# Exploring substitutions in a minibinder against 8-oxo-dGTP diphosphatase

The target is 8-oxo-dGTP diphosphatase from alpha proteobacterium HIMB59. The site is a patch of strands rich in aromatic residues, bordered by loops and helices, and the binder is an 80-residue helical miniprotein.

Target sequence: MLEQRTNNLPKVVVGGLIYQNKKILICQRKEEGDHPLKWEFPGGKLKDAENNQEALKRELKEELNIEINEIFFFDEYLYEYKKLSKNLKLVFFQIFQFDGELQNKVHQQLKWIDISKLGDYDFLEGDLKIINKLMNNDSNI

Starting binder: QYRQYRAFFRQVARALRQIGRELVRVKARASSGEASSESVEAARRQLLRKARALMRFARDNGFDEDEIREFLEEFRRAAQ

The predicted pose of the binder on its target:
């Protein structure tokens, strides 16, 4: 009862922005669990001793059955889900190529969509910064 | 159709420019003596490998050849 600060550091979650045929992959969470049926990018929490690339490689193999090599840092930030008392460090990478045949192993559904359509989907609140950056950043023609 | 893919093209261009900036930083670290020559060369090799892969991806997805040439010249200058 008196343990105040044990394990209070934010958990690190990595996410992958995966492109194919000029579209981006988005994933819908299952109805069971936290944030039912919300949309997200594939990824997950770091395990002990993993760096971000190792975690993302593992998560994408587990969730989608794909192999990645090169990743490109996109953004990182802290996000607090106040109603759930969760404090996360979110780290996103872009992935332009992958090997393997994509399989849906854990999500309700997967979609390849135009980036311009990201606003049509009910994403996790903590991911909205990424959505805005993908849709509205420095688009000088 | 072109507007539909404009955001995609921006993200590819952003990633290419980021590699260019990182190459400049690696070169600056070598000049300052801030990092060992071994670590600098490893970082440079990784960044050039990433640049090659992304430029191939860009060509395969319809990036303009003049734009590709500009990135290539930028990478060559940064890598010298």

All structures and binding effects here come from computation, and none has been measured.

Initially, the binder's first helix sets F8 against the target's Y19 and K22, Q11 against L134, R14 against F74, A15 against F96 and I19 against F72. From its second helix, K50, L54 and F57 cover the target's E70, F72 and F96.

Substitutions always refer to the binder. Each variant is built from and compared with the reference, the best design up to that point.

## R10Y and I19W

Does the R10Y/I19W variant show enhanced predicted affinity over the reference?

Prediction: No, greatly diminished. In the reference, binder R10 only grazes the target's M135 and N137, while binder I19 rests on target F72. The variant cannot be placed with confidence, so crowding by the new rings is only a guess. The starting design remains the reference.

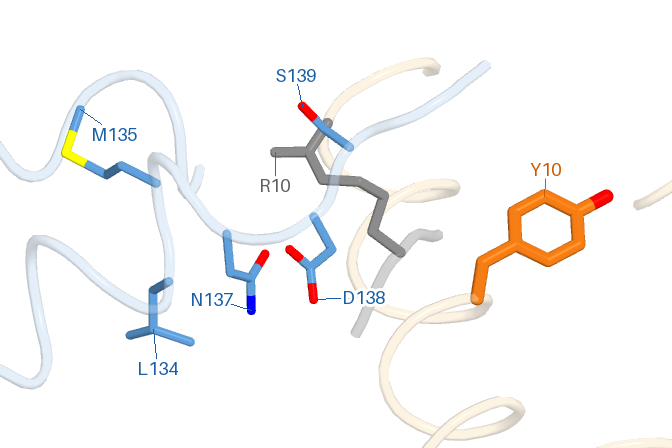
R10Y, overlaid on the reference pose near target M135 and N137, with the old side chain gray, the new one orange and target residues blue. Dashes in these pictures mark polar contacts in a single prediction; only those that persist from model to model count as bonds in the text.

## F8Y and Q11V

Does modelled binding rise after F8Y and Q11V?

Prediction: No, it falls. Binder Y8 keeps the phenylalanine's packing and adds hydrogen bonds to the target backbone at K22 and K23. Binder V11 moves onto target Y19 and F96, and cannot make glutamine's hydrogen bond to the target's L134 backbone. Binder R14 also loses its bond to target F74. These losses may outweigh the gains, and the pair is discarded.

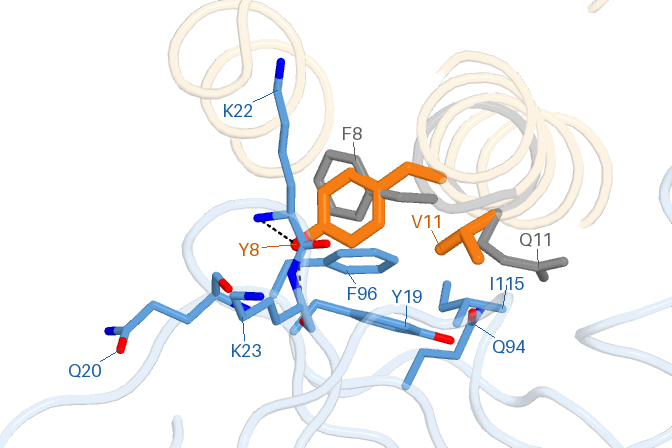
F8Y and Q11V beside target Y19, K22, K23 and F96.

## R10I and K50I

What happens to predicted affinity when R10I and K50I are introduced?

Prediction: Affinity falls sharply. Binder R10 has little contact to lose, but K50 lies across target E70 and F72 and hydrogen-bonds to the I71 backbone. Isoleucine lacks the reach and polar tip for that job, a plausible cause, though no reliable pose emerges to check. The reference stands.

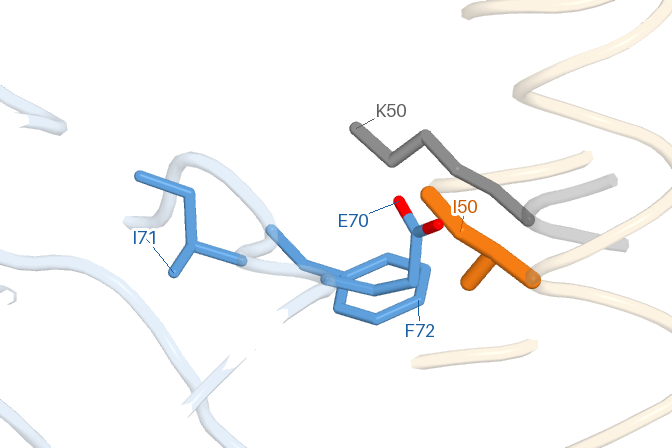
K50I, superimposed on the reference pose beside target E70, I71 and F72.

## Q11M and K50H

How would you characterise the computed binding outcome of Q11M and K50H?

Prediction: Severely impaired binding. Binder M11 packs widely, including against target Y19, F74 and L134, but gives up the hydrogen bond to L134. Binder H50 still touches target E70 and F72 without bonding to I71. Extra packing seems a poor exchange for these backbone bonds, and neither substitution is kept.

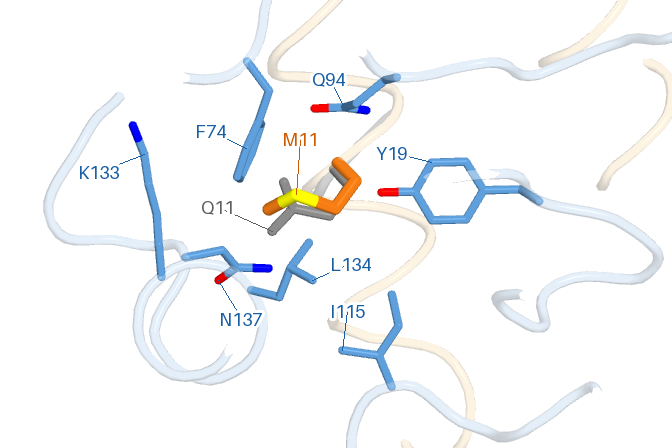
Q11M among target Y19, F74, Q94 and L134.

## R14F and I68L

Is predicted affinity enhanced in the R14F/I68L variant?

Prediction: Yes, enhanced. Binder R14 bonds to the target's F74 backbone but holds a positive charge near target K133. F14 drops both the bond and the like charge, and packs against F74 and K133. A ring suits an aromatic neighbour and lysine's hydrocarbon stem.

Position 68, in the binder's third helix, has no lasting target contact before or after. R14F is thus the likelier cause, although it is not tested alone. This variant becomes the reference.

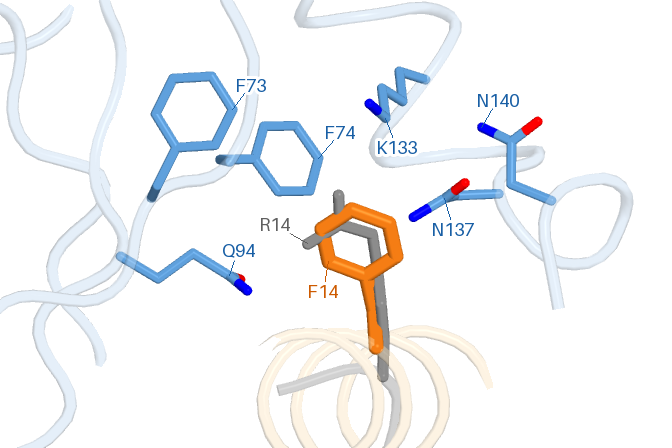
R14F next to target F74 and K133.

## Q11S and R49D

After Q11S and R49D, does computed binding rise?

Prediction: Yes, it rises. Binder Q11 touches target Y19, F74, L134 and N137. The smaller S11 keeps only the Y19 packing and a bond from its own backbone to target Q94, and adds a hydrogen bond to Y19. A short hydroxyl side chain may let the helix sit more comfortably.

Binder R49, initially salt-bridged to target E70, hardly reaches it by now, and D49 makes no persistent contact. The two effects cannot be separated, and both substitutions enter the new reference.

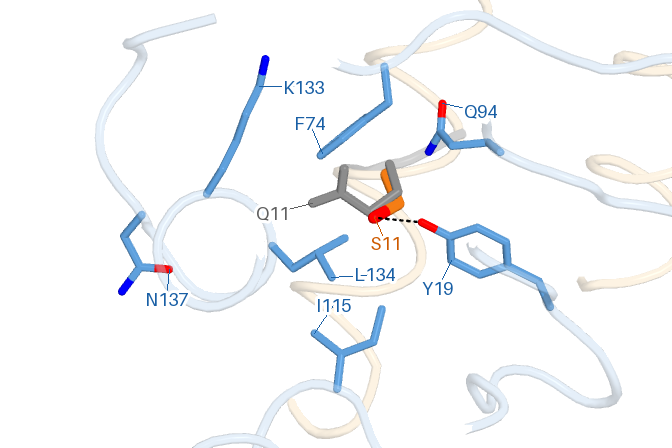
Q11S near target Y19, Q94 and L134.

## A7L and F8L

How does predicted affinity respond to A7L and F8L?

Prediction: Affinity falls. Binder L7 extends alanine's contact with target I115 to S116 and M135, while L8 retains target Y19 and K22 and adds I115. However, binder R10 and N61 lose the hydrogen bonds they make in the reference to target N136 and K22. The new shapes may shift the helix, and the pair is dropped.

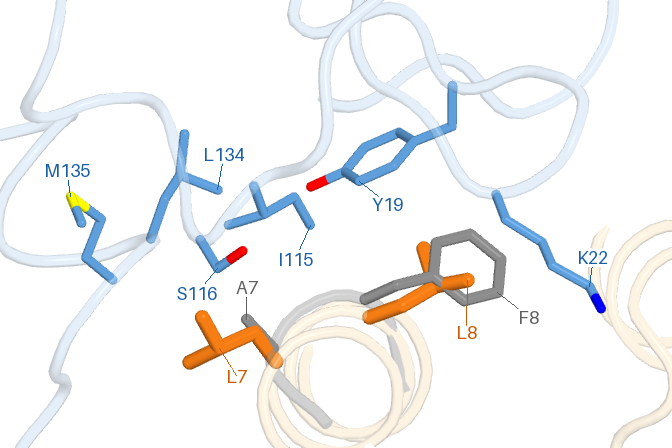
A7L and F8L with target Y19, K22, I115 and M135.

## S11H and Q18V

What is the modelled binding outcome of S11H and Q18V?

Prediction: Strongly impaired binding. Binder H11 keeps serine's bonds and also reaches target I115, L134 and I141. Binder position 18 just brushes target F73 either way. Binder R10 loses its bond to target N136, and K50 leaves target E70. Histidine may be too bulky, and valine favors helices less than glutamine does. The reference is retained.

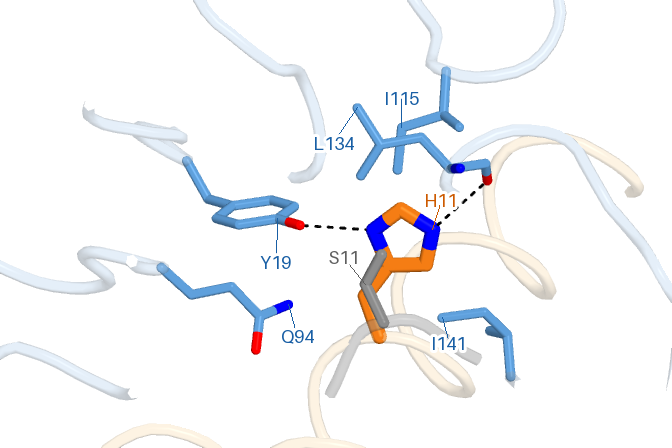
S11H amid target Y19, Q94, I115 and L134.

## R10Y and S11D

Does the R10Y/S11D variant surpass the reference in predicted affinity?

Prediction: No, affinity is greatly diminished. In the reference, binder R10 hydrogen-bonds to target N137 and the N136 backbone, and S11 to target Y19. Tyrosine may be unable to stand in for arginine, and aspartate may put a charge in too sheltered a spot. With no dependable pose, both ideas remain conjecture. The variant is set aside.

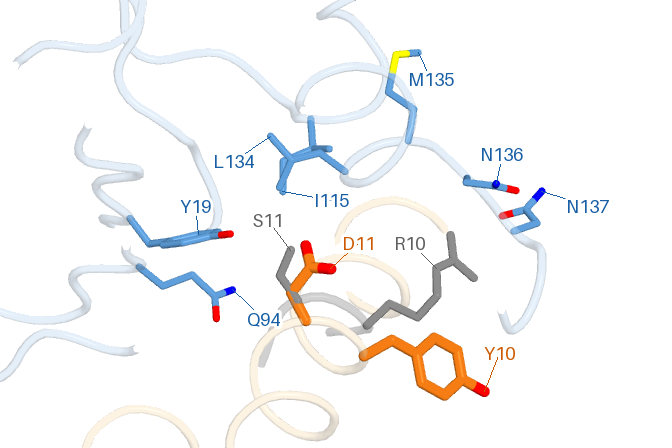
R10Y and S11D, laid onto the reference pose near target Y19, N136 and N137.

## F8L and S11H

Do F8L and S11H make modelled binding rise?

Prediction: No, it falls. Binder L8 meets the same target residues as F8, Y19 and K22, but without a flat aromatic face. H11 adds contacts with target I115 and L134, while the bond from the binder backbone to target Q94 disappears, as does binder N61's bond to target K22. A wider reach may come with a poorer fit. Neither change carries forward.

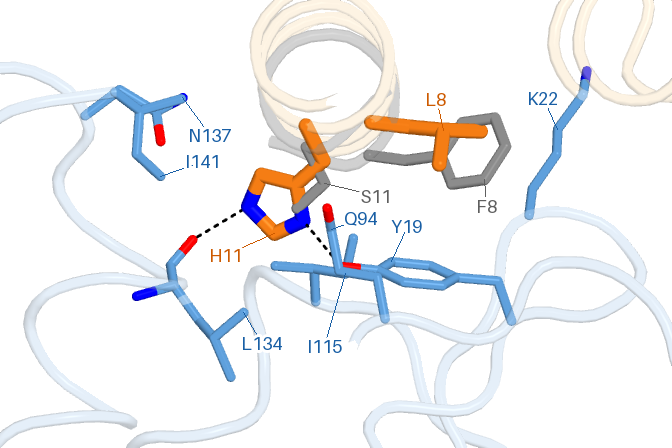
F8L and S11H facing target Y19, K22, Q94 and L134.

## Q4D and S11H

What happens to computed affinity once Q4D and S11H are introduced?

Prediction: Affinity falls. Binder Q4, in the opening loop, only skims target D114. D4 gains a hydrogen bond to target S116 but brings its negative charge close to D114, which is probably unfavorable. H11 again spreads onto target I115 and L134. Histidine has now lost with three different partners, which casts suspicion on it without isolating it. The reference stays.

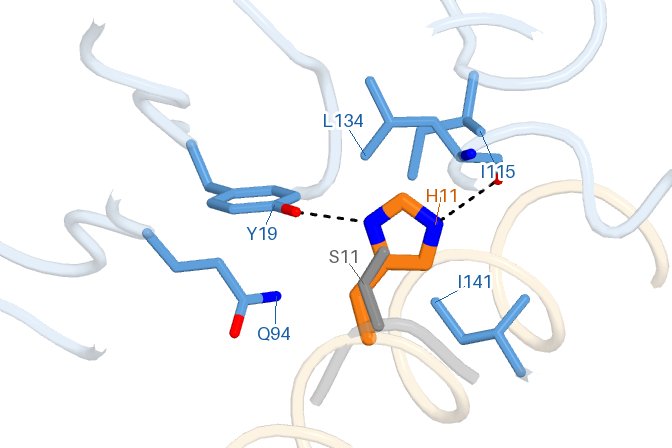
S11H surrounded by target Y19, Q94, I115 and L134.

## A7I and A15G

How would you describe predicted binding with A7I and A15G?

Prediction: Severely impaired binding. Binder I7 adds target S116 to alanine's I115 contact. G15 loses the methyl group resting on target F96 and only grazes target F72 and Q94. Binder R10 and N61 also lose their bonds to target N136 and K22. Glycine probably leaves a gap and loosens the helix. Both substitutions are rejected.

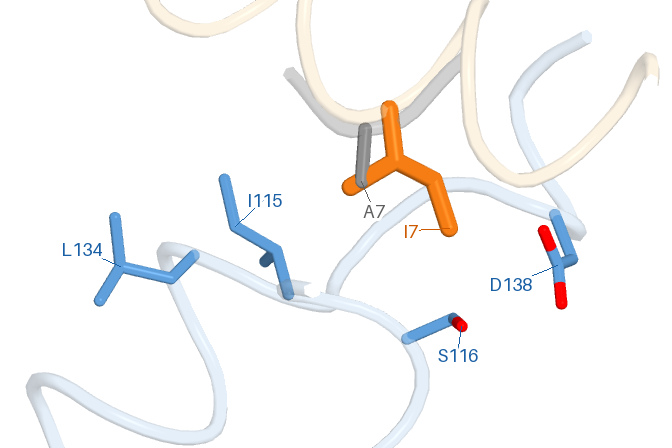
A7I beside target I115 and S116.

## F14L and R17K

Does the F14L/R17K variant have enhanced modelled affinity?

Prediction: No, diminished. Binder F14 packs against target F74 and K133, whereas L14 scarcely touches F74 and no longer packs on K133. Neither arginine nor lysine at binder position 17 holds a target contact. Since leucine is also uncharged, the result suggests that the ring's size and shape matter beyond removing repulsion. The reference keeps F14 and R17.

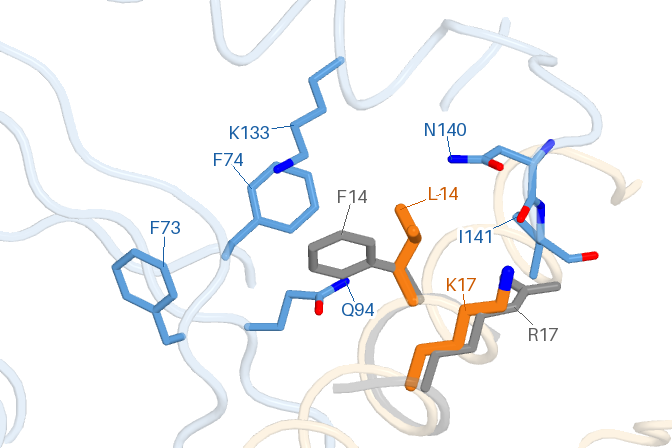
F14L and R17K near target F74 and K133.

## A15G and F57L

Does predicted binding rise following A15G and F57L?

Prediction: No, it falls steeply. Both original binder residues pack on target F96. G15 again loses that contact, while L57 keeps it and adds target Q97, though without an aromatic ring. A second large drop involving glycine suggests that alanine's methyl group matters, but leucine may share the blame. The pair is not adopted.

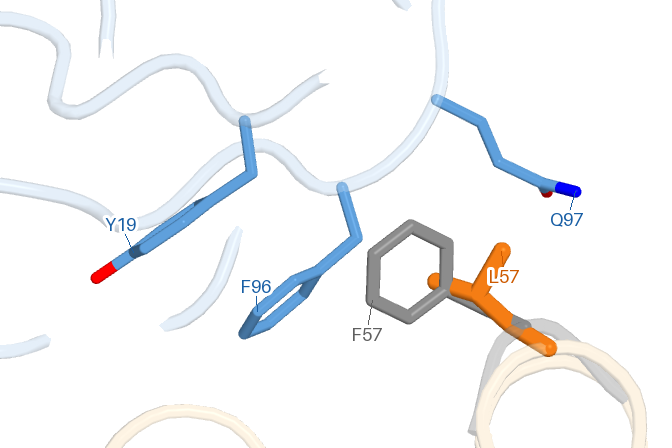
F57L with target Y19, F96 and Q97.

## Y5F and F8L

What becomes of predicted affinity when the binder takes on Y5F and F8L?

Prediction: Affinity falls sharply. Binder F5 still lies against target K22, and L8 against Y19 and K22, so the direct contacts do not explain the drop. Nearby, binder S11 stops packing on target Y19 and R10 loses its bond to target N136, hinting at a shifted helix. The reference is unchanged.

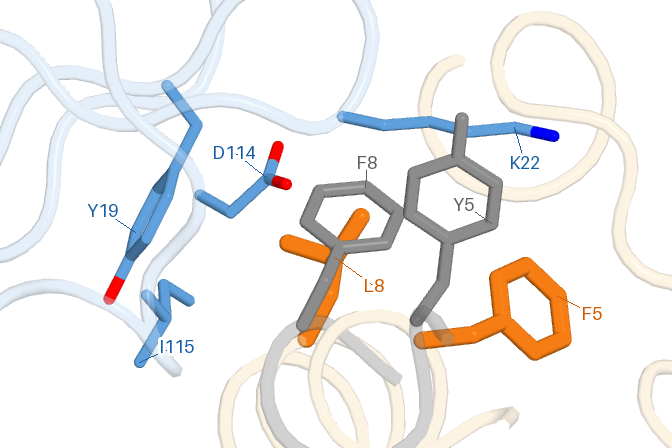
Y5F and F8L against target Y19 and K22.

## Y5Q and A15I

How is the computed binding outcome of Y5Q and A15I best characterised?

Prediction: Greatly impaired binding. The binder loses the ring that lies on target K22 and gains a branched side chain where alanine meets target F96. Isoleucine may be too large for that space, but the variant's placement is too uncertain to tell. It is discarded.

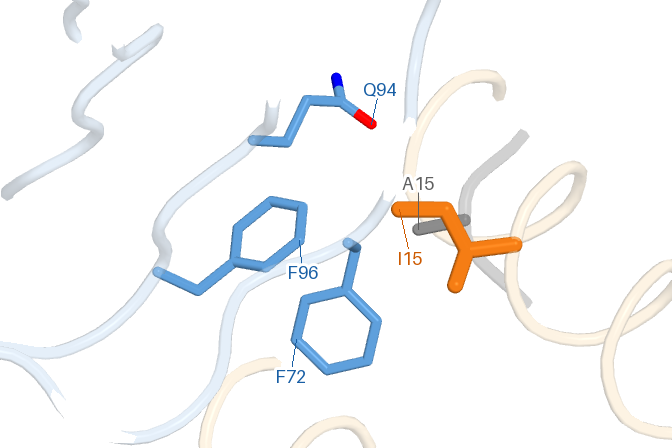
A15I close to target F72, Q94 and F96.

## F8L and R10P

Is the F8L/R10P variant expected to show enhanced affinity?

Prediction: No, greatly diminished. Binder L8 retains target Y19 and K22. P10 touches target S139 and loses arginine's hydrogen bonds to target N136 and N137. Proline also lacks the backbone hydrogen that a helix needs, so it may distort the binder's main contact surface. Neither substitution is retained.

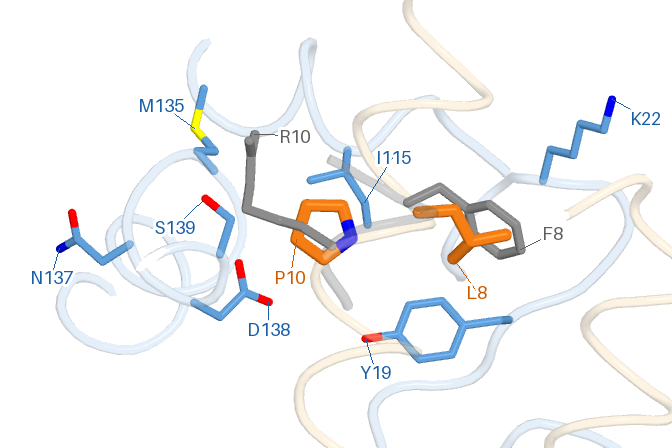
F8L and R10P with target Y19, K22, N137 and S139.

## F8L and S11N

Is there a rise in modelled binding after F8L and S11N?

Prediction: No, it falls. Binder L8 adds target I115 to the Y19 and K22 contacts. N11 gives up serine's bond to target Y19 and turns toward target F74, L134 and N137, much like the earlier glutamine. Either that switch or the missing ring at position 8 could be responsible. The reference stands.

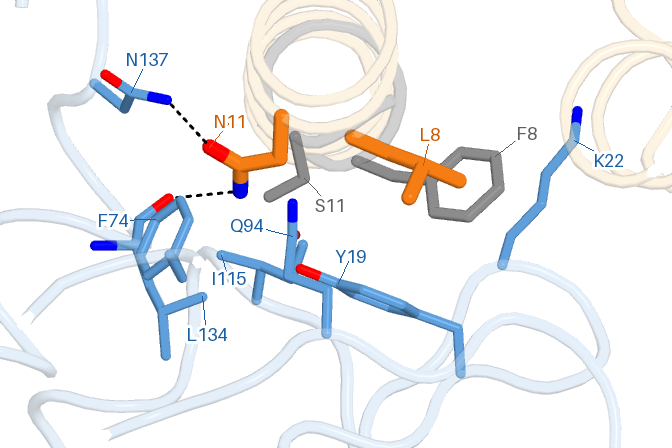
F8L and S11N among target Y19, K22, F74, L134 and N137.

## The resulting design

The best design overall carries R14F, I68L, Q11S and R49D. It is predicted to bind far better than the starting design, with a confidently modelled interface.

Final binder: QYRQYRAFFRSVAFALRQIGRELVRVKARASSGEASSESVEAARRQLLDKARALMRFARDNGFDEDELREFLEEFRRAAQ

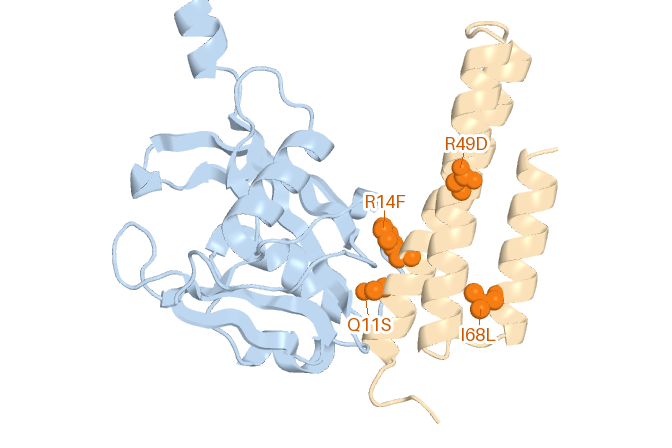
The whole final complex, with the target pale blue, the binder pale orange and side chains that differ from the start as orange spheres.

## What this target wants from a binder

Because substitutions come in pairs, each preference is an inference. The predictions favor hydrophobic cover for the target's aromatic patch: binder F14 on F74 and K133, F8 on Y19 and K22, and I19, L54 and F57 across F72 and F96. Binder Y5 adds a ring against target K22. Every variant that replaces F8 fares worse, even though the replacement keeps its packing partners.

Between these larger residues, the predictions favor small ones: binder A7 on target I115, A15 on target F96, and S11 hydrogen-bonded to target Y19. At the edges they favor long, basic side chains, with binder R10 bonding to target N136 and N137, and K50 reaching the target's I71 backbone.

They argue against like charges near target K133 or D114, glycine or proline in the binder's first helix, and extra bulk at binder positions 7, 11 and 15. On this site, touching more target residues is a poor guide to predicted affinity.